# Mutations in an antibody Fv directed at Nse1

The target was non-structural maintenance of chromosomes element 1 (Nse1) from *Schizosaccharomyces pombe*.

Target sequence: MEKERQDGLSDKHKFILQYIMCRTAGVDNEQVRELVQEQYGETATVEDVINELNNSLHNFDFKIKRVQDQLDGRLTLHFQNLSGDPVSQMATPYPPVQIELMRKIIEWIMKCDDYQYSLTTLQIQKLSRKEMGLAPSVIESHLHTFERDGWLRQREGIWTFTNHALAELDAYLHNEYESNLYECNACREIVIAGYVCDCGYCLHVYCCKHLAHVNCINCNTPWANATVIGRW

Starting heavy (HC) and light (LC) chains, each numbered sequentially: VH: QVQLQQSGPRLVRPSQTLSLTCAISGDSVSDDSVAWSWIRQSPSRGLEWLGRTYYRSKWYDDYAVSVKSRITVNPDTSRNQFTLQLNSVTPEDTALYYCARDQGIAAAFLYYFDYWGQGTLVTVSS VL: QSALTQPASVSGSPGQSITISCTGTSSDVGGYNFVSWYQQHPDKAPKVLLYEVSNRPSGVSSRFSGSKSGNTASLTISGLQAEDQADYHCSSYTTSDTYVFGGGTKLTVL

Folding the sequences together gives this model.
């Protein structure tokens, strides 16, 4: 018999929670499913275990969020702190100049022209020199740190948010950048890789593929004619 | 473990408002991974989805076309419950009403109802 | 009117396999793979058997399986047992962001 605790969690639930918490950039849903089945047997589901964990975590302003990759639909689980200022919390180990740079990079990504929601290394260097007076070599060092710590990702020098950053910054982005946001009409999550129809109906790349619509359901315009969001 | 407990009157007169409540335990009405639906069942129509409410940075609702002009589904975060209001009822609204947890806005596209209330039979009659 | 068409009744003997159909349109069953099936015993709330056409939630017997072809989804119950006697409902999410249900099928185990 597992001992019930003041929070209603078994030792097995606490093991699963610790596994997720130790992986700050997120953990693959399938890895957690395998652990749940090992600990509880084949009849147990990730959904039930995560729901039970979240009921206990709610009282402390924490939760575990399942995040779907906008391109390929892969699911990851992320431990979140729901209280306070998300940017200050994510940047707690950084000196003030790096915190300020992170706030600026968020702003520059959200206010990109042409729906790109991404910046090249050169764009970040130019903007940081203009707005903060920082040298290019300093920027490269800070970007490496942000990449290492799981806040930004890049491909061929094009930088954008990770899934972890999107999960942590969700409330902040909605509060500070509401007019710059696109939200997926299928799942209501922020879009940085997807399509937007002229009528404003918007889908992630994966959601559009998975829903298999030829035309926008709101205005019947072909998705082939939609504006692409992000660089992917 | 999630449980849904329903309450509300069993008799409502025509032209009045039907009101039902669904209390949630084991989850939060503001859980942003699920939605909260009302579904009814009658011999002539079978199961019929009526509408839902859910939280995603703000509150959203979706309603079936057939009742959209008369229905409101409201969350109550302080009591951890949600309510159905159906205005201007007629005898055709006589049905067994269920609340249910709706997976339809989860990131994994899990469009199904995993937990249901016990049901409330509502008769619309003079 | 039900948006999805199911047979009103089906019957089978213990140990047999039976199939219940659910026919919709390109705006629901045919347009998506968001079909779910529910079992309902007398005086009880429905219980989900399958979602996304063929996925079984934890705790649902492997005797229940699902498939879809075109606008028609199917629930198959193998190794029929007396406890399977119930009503069965199909449901689909639609391209209009709503749910629709079939009219239900009464399964009698002989």
């Amino acid at each position: 018999m597992e001992k019930e605790r003041q929070d209603g969690l078994s030792d097995k639930h606490k093991f699963i929670l610790q596994y997720i918490m130790c992986r700050t950039a997120g953990v693959d849903n399938e890895q957690v499913r395998e652990l749940v089945q090992e600990q509880y047997g084949e009849t147990a589901t990730v959904e039930d275990v995560i729901n039970e964990l979240n009921n206990s975590l709610h009282n402390f302003d924490f939760k575990i969020k399942r995040v779907q990759d906008q391109l390929d639909g892969r699911l990851t689980l992320h431990f979140q702190n729901l209280s306070g200022d998300p940017v200050s919390q994510m940047a707690t180990p950084y000196p003030p100049v790096q915190i300020e740079l992170m706030r600026k990079i968020i702003e520059w990504i959200m206010k990109c022209d042409d729906y790109q929601y991404s910046l090249t290394t050169l764009q970040i260097q130019k903007l940081s020199r203009k707005e903060m007076g920082l040298a290019p070599s300093v920027i490269e060092s800070h970007l490496h740190t942000f990449e290492r710590d799981g806040w930004l990702r890049q491909r061929e020098g094009i930088w954008t948010f990770t899934n972890h950053a999107l999960a942590e910054l969700d409330a902040y982005l909605h509060n500070e950048y509401e007019s710059n946001l696109y939200e997926c009409n299928a799942c209501r999550e922020i879009v940085i890789a997807g399509y937007v129809c002229d009528c404003g109906y918007c889908l992630h790349v994966y959601c559009c593929k998975h829903l298999a619509h030829v035309n926008c359901i709101n205005c019947n315009t072909p998705w082939a004619n939609a504006t692409v969001i992000g660089r992917w | 473990q999630v449980q849904l407990q329903q309450s509300g009157p069993r008799l409502v007169r025509p032209s009045q408002t039907l009101s039902l409540t669904c209390a949630i335990s084991g989850d939060s009405v503001s859980d942003d991974s699920v939605a909260w639906s009302w579904i009814r069942q009658s011999p002539s129509r079978g199961l019929e989805w009526l509408g839902r409410t859910y939280y995603r940075s703000k509150w959203y609702d979706d309603y079936a076309v057939s009742v959209k002009s008369r229905i409101t589904v409201n969350p109550d975060t302080s009591r951890n419950q949600f309510t159905l209001q159906l205005n201007s009822v007629t005898p055709e609204d006589t049905a067994l009403y269920y609340c249910a947890r709706d997976q339809g806005i989860a990131a994994a596209f899990l469009y199904y109802f995993d937990y249901w209330g016990q049901g409330t039979l509502v008769t619309v009659s003079s | 009117q039900s948006a999805l068409t199911q047979p009103a009744s089906v019957s089978g003997s213990p140990g047999q396999s039976i199939t219940i159909s659910c026919t919709g349109t390109s705006s629901d069953v045919g347009g998506y793979n968001f079909v779910s099936w529910y079992q309902q015993h007398p005086d009880k709330a429905p219980k989900v058997l399958l979602y996304e056409v063929s996925n079984r939630p934890s705790g649902v017997s492997s005797r229940f399986s699902g498939s879809k072809s075109g606008n028609t989804a199917s629930l198959t119950i193998s190794g029929l047992q007396a406890e399977d006697q119930a009503d069965y409902h199909c449901s689909s999410y639609t391209t209009s962001d709503t749910y629709v249900f079939g009219g239900g099928t009464k399964l009698t185990v002989l």

All structures and changes in binding were computed, and none was confirmed by measurement.

## HC glycine 26 to serine, aspartate 32 to tyrosine and isoleucine 105 to alanine; LC glycine 31 to tryptophan

This mutant was predicted to bind less avidly than the starting design. HC Tyr32 traded a salt bridge with target Lys63 for packing and backbone hydrogen bonds, and LC Trp31 reached target His213 and Ile217. However, the pose shifted, HC Ser26 lost a backbone hydrogen bond to target Asn55, and HC Arg56 lost its salt bridge with target Glu189. The added aromatic surface may not have repaid these polar losses.

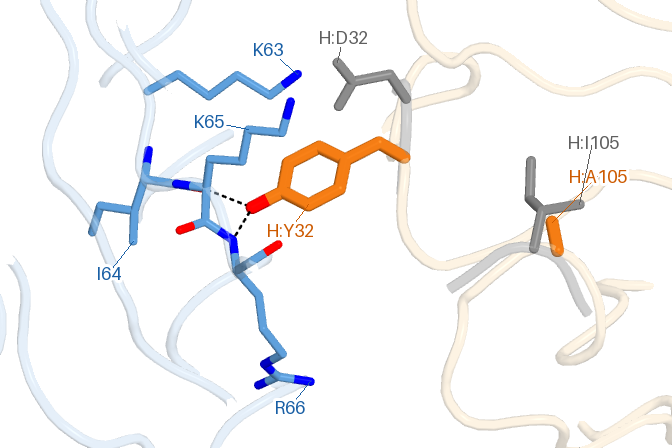
HC aspartate 32 to tyrosine and isoleucine 105 to alanine with target Lys63 through Arg66, showing old side chains gray, new ones orange and target residues blue. Each close-up shows one of several predicted models, with close polar atoms joined by dashes; the description keeps to bonds found in a majority of the models.

## HC aspartate 27 to asparagine and arginine 56 to asparagine; LC phenylalanine 34 to leucine and serine 58 to tyrosine

As a result of these mutations, predicted affinity fell sharply. The original residues had contacted target Asn55, Arg188, Glu189, His210, Leu211 and Thr45. The mutant could not be placed reliably, so its contacts offered no explanation.

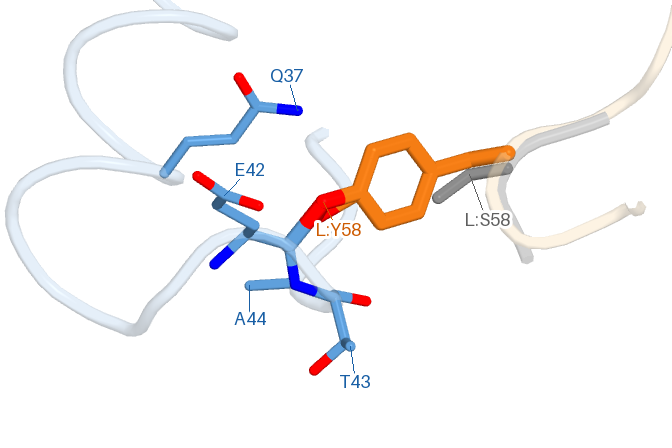
LC serine 58 to tyrosine near target Glu42 and Thr43, with the old binder superimposed on the new pose.

## HC alanine 106 to valine and alanine 107 to glycine

The computed effect of this pair was neutral. HC Val106 gained packing against target Arg66 and Val67, while HC Gly107 only grazed the target. The starting design remained the running best.

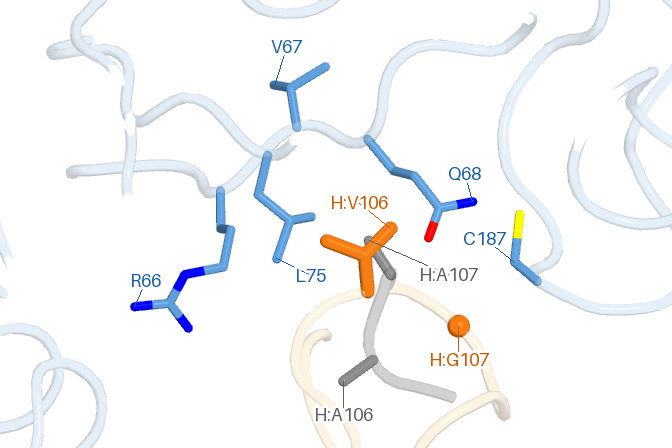
HC alanine 106 to valine and alanine 107 to glycine with target Arg66, Val67 and Cys187.

## HC serine 28 to arginine, valine 34 to tyrosine and serine 57 to arginine; LC aspartate 97 to serine

When these mutations were introduced, predicted binding improved greatly, and all four were carried forward. HC Ser57 had hydrogen-bonded to target Asp170 and His174. The longer, cationic arginine kept the histidine contact and formed salt bridges with target Asp170, Glu183 and Glu189, despite lying near target Lys65. HC Arg28 settled against target His58, whereas HC Tyr34 and LC Ser97 made only marginal contact. Charge complementarity plausibly helped, but no mutation was tested alone.

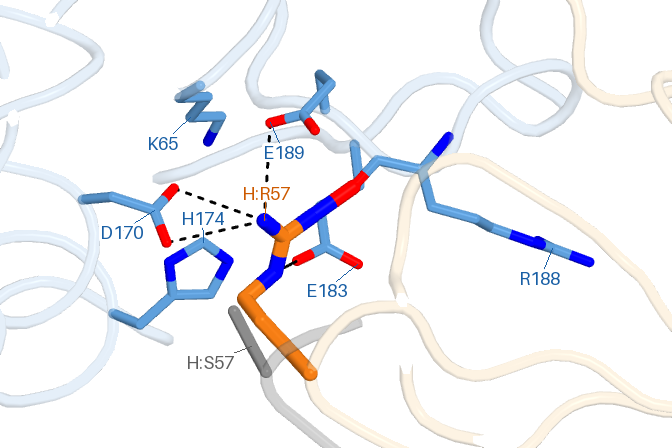
HC serine 57 to arginine among target Asp170, His174, Glu183 and Glu189.

## HC arginine 28 to serine, aspartate 61 to asparagine and alanine 106 to aspartate

The triple mutant was expected to bind less avidly than the running best. HC Asp106 gained a salt bridge with target Arg66, but HC Ser28 no longer reached target His58, and HC position 61 stayed out of contact. The lost packing, or the cost of desolvating a new carboxylate, may have outweighed the gain.

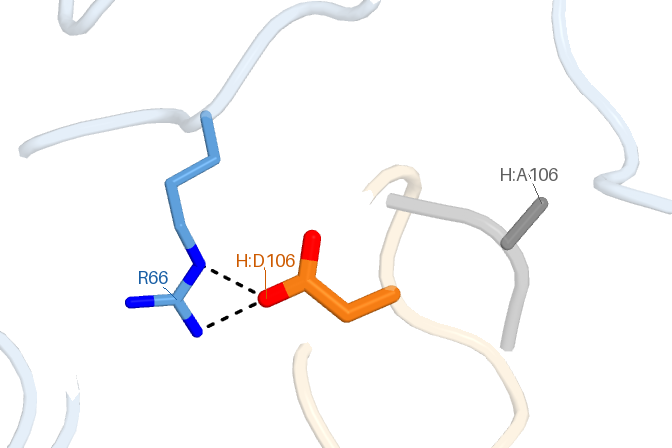
HC alanine 106 to aspartate beside target Arg66, with the old binder superimposed on the new pose.

## HC serine 33 to glutamate, alanine 106 to valine and alanine 107 to glycine

With these mutations, predicted affinity held, and the running best was retained. HC Glu33 paired with target Arg66 where serine had made no lasting contact. HC Val106 and Gly107 merely brushed the target.

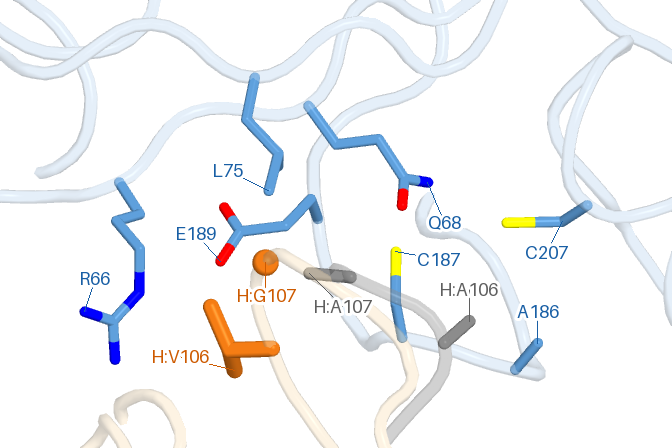
HC alanine 106 to valine and alanine 107 to glycine with target Gln68, Leu75 and Cys187.

## HC arginine 57 to serine; LC phenylalanine 34 to tyrosine and tyrosine 93 to tryptophan

The modelled effect of this trial was unfavorable for binding. HC Ser57 gave up the salt bridges to the acidic patch, although HC Tyr60 regained a hydrogen bond to target Glu183. Both enlarged LC aromatics lost their packing against target Leu211, suggesting a poorer fit around that hydrophobic side chain.

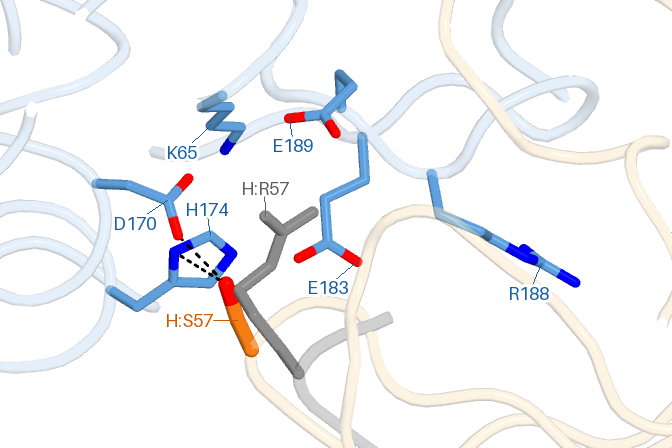
HC arginine 57 to serine with target Asp170, Glu183 and Glu189.

## HC arginine 57 to serine and alanine 106 to threonine

When this pair was introduced, predicted binding was essentially unchanged, and neither mutation was kept. HC Ser57 again lost the salt bridges but still contacted target Asp170 and His174, while HC Thr106 made no stable contact. This argued against HC Arg57 alone explaining the earlier large gain, and cast suspicion on the LC mutations in the preceding trial.

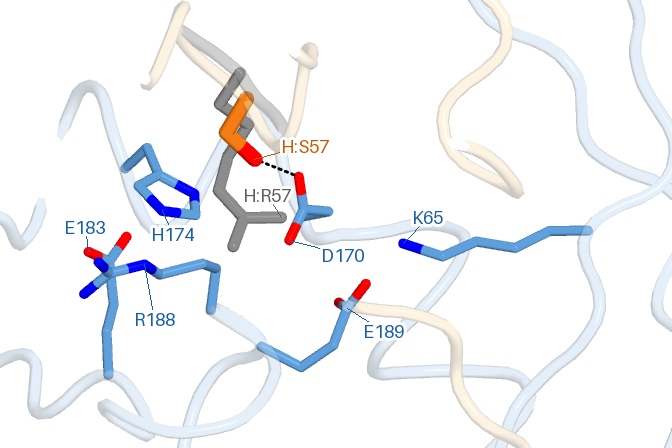
HC arginine 57 to serine with target Asp170 and His174.

## HC aspartate 31 to serine and serine 37 to asparagine; LC serine 36 to asparagine

This mutant was predicted to bind more avidly and became the running best. HC position 31 grazed target Asn51 before and after, and neither of the other positions engaged the target. The contacts did not explain the gain.

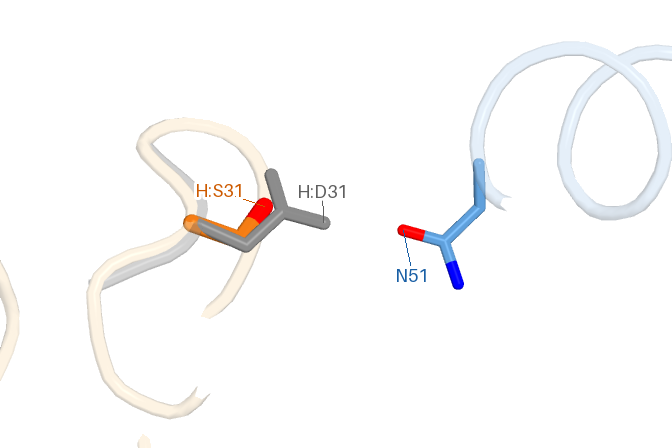
HC aspartate 31 to serine beside target Asn51.

## HC serine 33 to glutamate and lysine 58 to arginine; LC arginine 56 to lysine

Following these mutations, computed affinity stayed level, and none was retained. HC Glu33 paired with target Arg66 and HC Arg56 with target Glu189, while the two conservative replacements remained out of contact. Contacts lost at target Gln68 and Leu211 may have offset the new bridges.

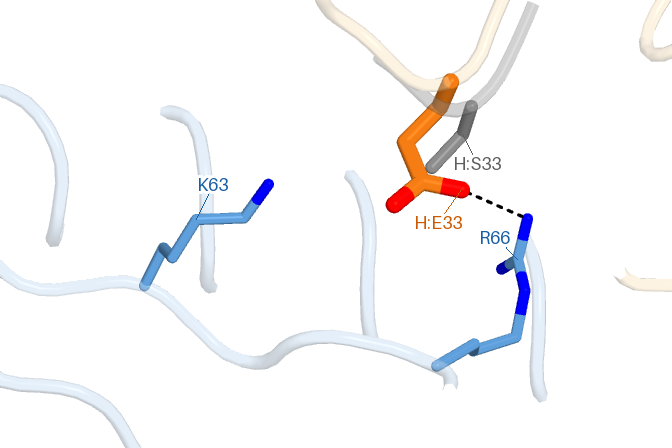
HC serine 33 to glutamate with target Lys63 and Arg66.

## HC serine 33 to glutamate and asparagine 37 to serine

The predicted effect was neutral, leaving the running best in place. HC Glu33 again bridged to target Arg66, while HC Phe109 lost its packing against target Leu211. HC position 37 made no steady contact as either residue, and its tolerated reversion suggested that asparagine was not essential.

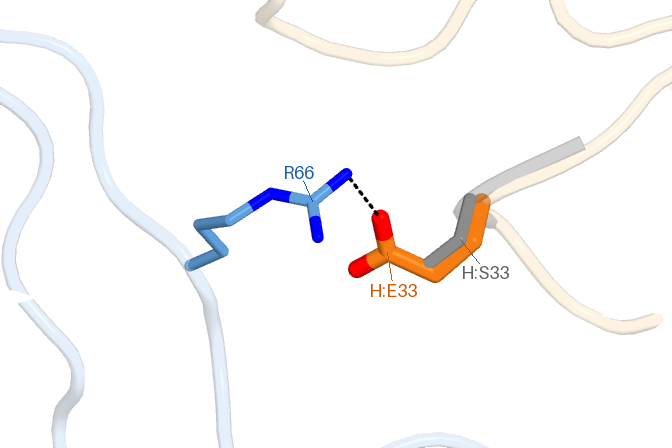
HC serine 33 to glutamate beside target Arg66.

## HC alanine 107 to proline and alanine 108 to serine; LC arginine 56 to lysine

When these mutations were introduced, modelled binding weakened slightly. Both alanines had engaged target Gln68, but HC Pro107 lay against target Leu75 instead, and HC Ser108 lost the backbone hydrogen bond. Neighboring HC Phe109 lost packing with target Tyr206, Cys207 and Leu211, perhaps because proline constrained the loop.

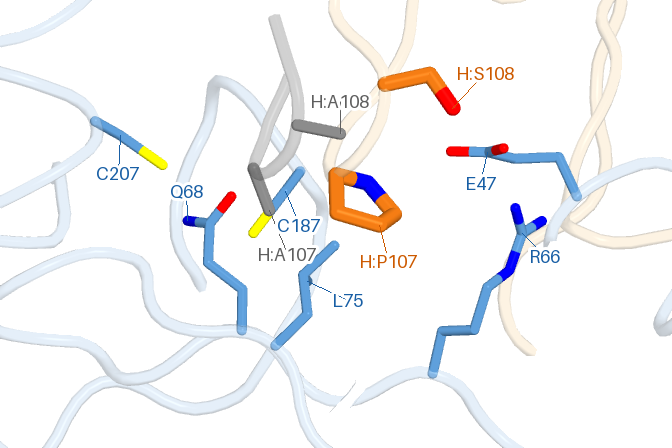
HC alanine 107 to proline and alanine 108 to serine with target Gln68 and Leu75.

## HC serine 33 to glutamate

The single mutant was expected to bind much as the running best did and was not adopted. Its salt bridge with target Arg66 formed again, alongside new HC contacts with target Glu47 and Asp48. The attraction may only have balanced the cost of removing water from the charges.

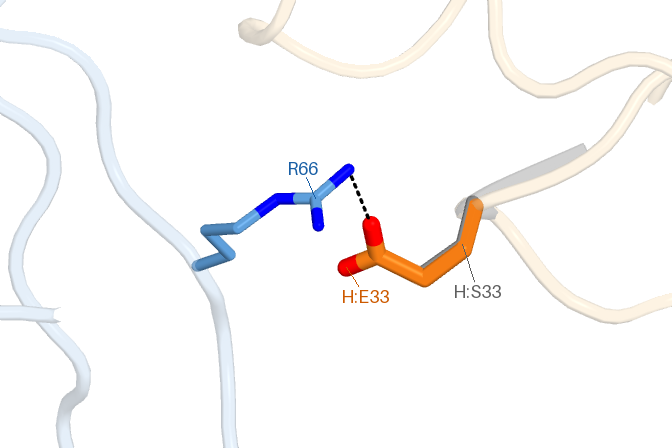
HC serine 33 to glutamate with target Arg66.

## LC tyrosine 32 to leucine

As a result of this mutation, predicted affinity increased slightly, and it was kept. LC Tyr32 had rested against target His210 and Leu211 and hydrogen-bonded to the latter's backbone. Leucine retained only the packing against target Leu211. A smaller aliphatic side chain may have fitted more easily, although the contacts alone did not explain the gain.

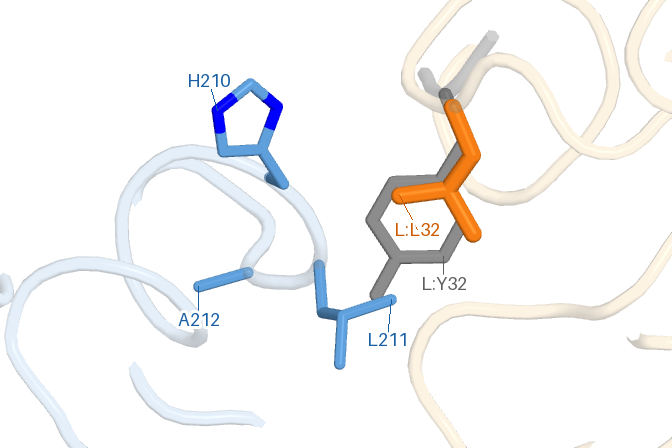
LC tyrosine 32 to leucine with target His210, Leu211 and Ala212.

## The final design and the preferences of Nse1

The overall best design carried HC Arg28, Ser31, Tyr34, Asn37 and Arg57 with LC Leu32, Asn36 and Ser97. It was predicted to bind far better than the start, with moderate confidence in its interface.

Final sequences: VH: QVQLQQSGPRLVRPSQTLSLTCAISGDRVSSDSYAWNWIRQSPSRGLEWLGRTYYRRKWYDDYAVSVKSRITVNPDTSRNQFTLQLNSVTPEDTALYYCARDQGIAAAFLYYFDYWGQGTLVTVSS VL: QSALTQPASVSGSPGQSITISCTGTSSDVGGLNFVNWYQQHPDKAPKVLLYEVSNRPSGVSSRFSGSKSGNTASLTISGLQAEDQADYHCSSYTTSSTYVFGGGTKLTVL

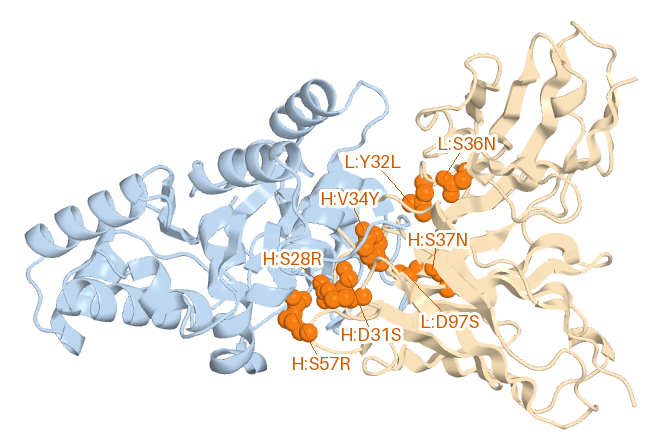
The final complex, with the target pale blue, the binder pale orange and mutated side chains as orange spheres.

The predictions favored a hydrophobic group around target Leu211, comprising HC Phe109 and Tyr111 with LC Leu32 and Phe34, together with small HC alanines at 107 and 108 near target Gln68. They also favored, as a set with LC Ser97, long or bulky polar side chains: HC Arg28 against target His58, HC Tyr34 on target Asn51, and HC Arg57 in the acidic patch, where serine was also tolerated. Acidic HC Asp32 remained paired with target Lys63, HC Gly26 bonded to target Asn55, and HC Tyr54, Arg56 and Tyr60 engaged target Arg188.

Extra salt bridges to target Arg66 brought no predicted benefit. Combinations that enlarged LC positions 34 and 93, placed proline at HC 107, or replaced HC Asp32 or Arg56 were disfavored, although none of those mutations was isolated.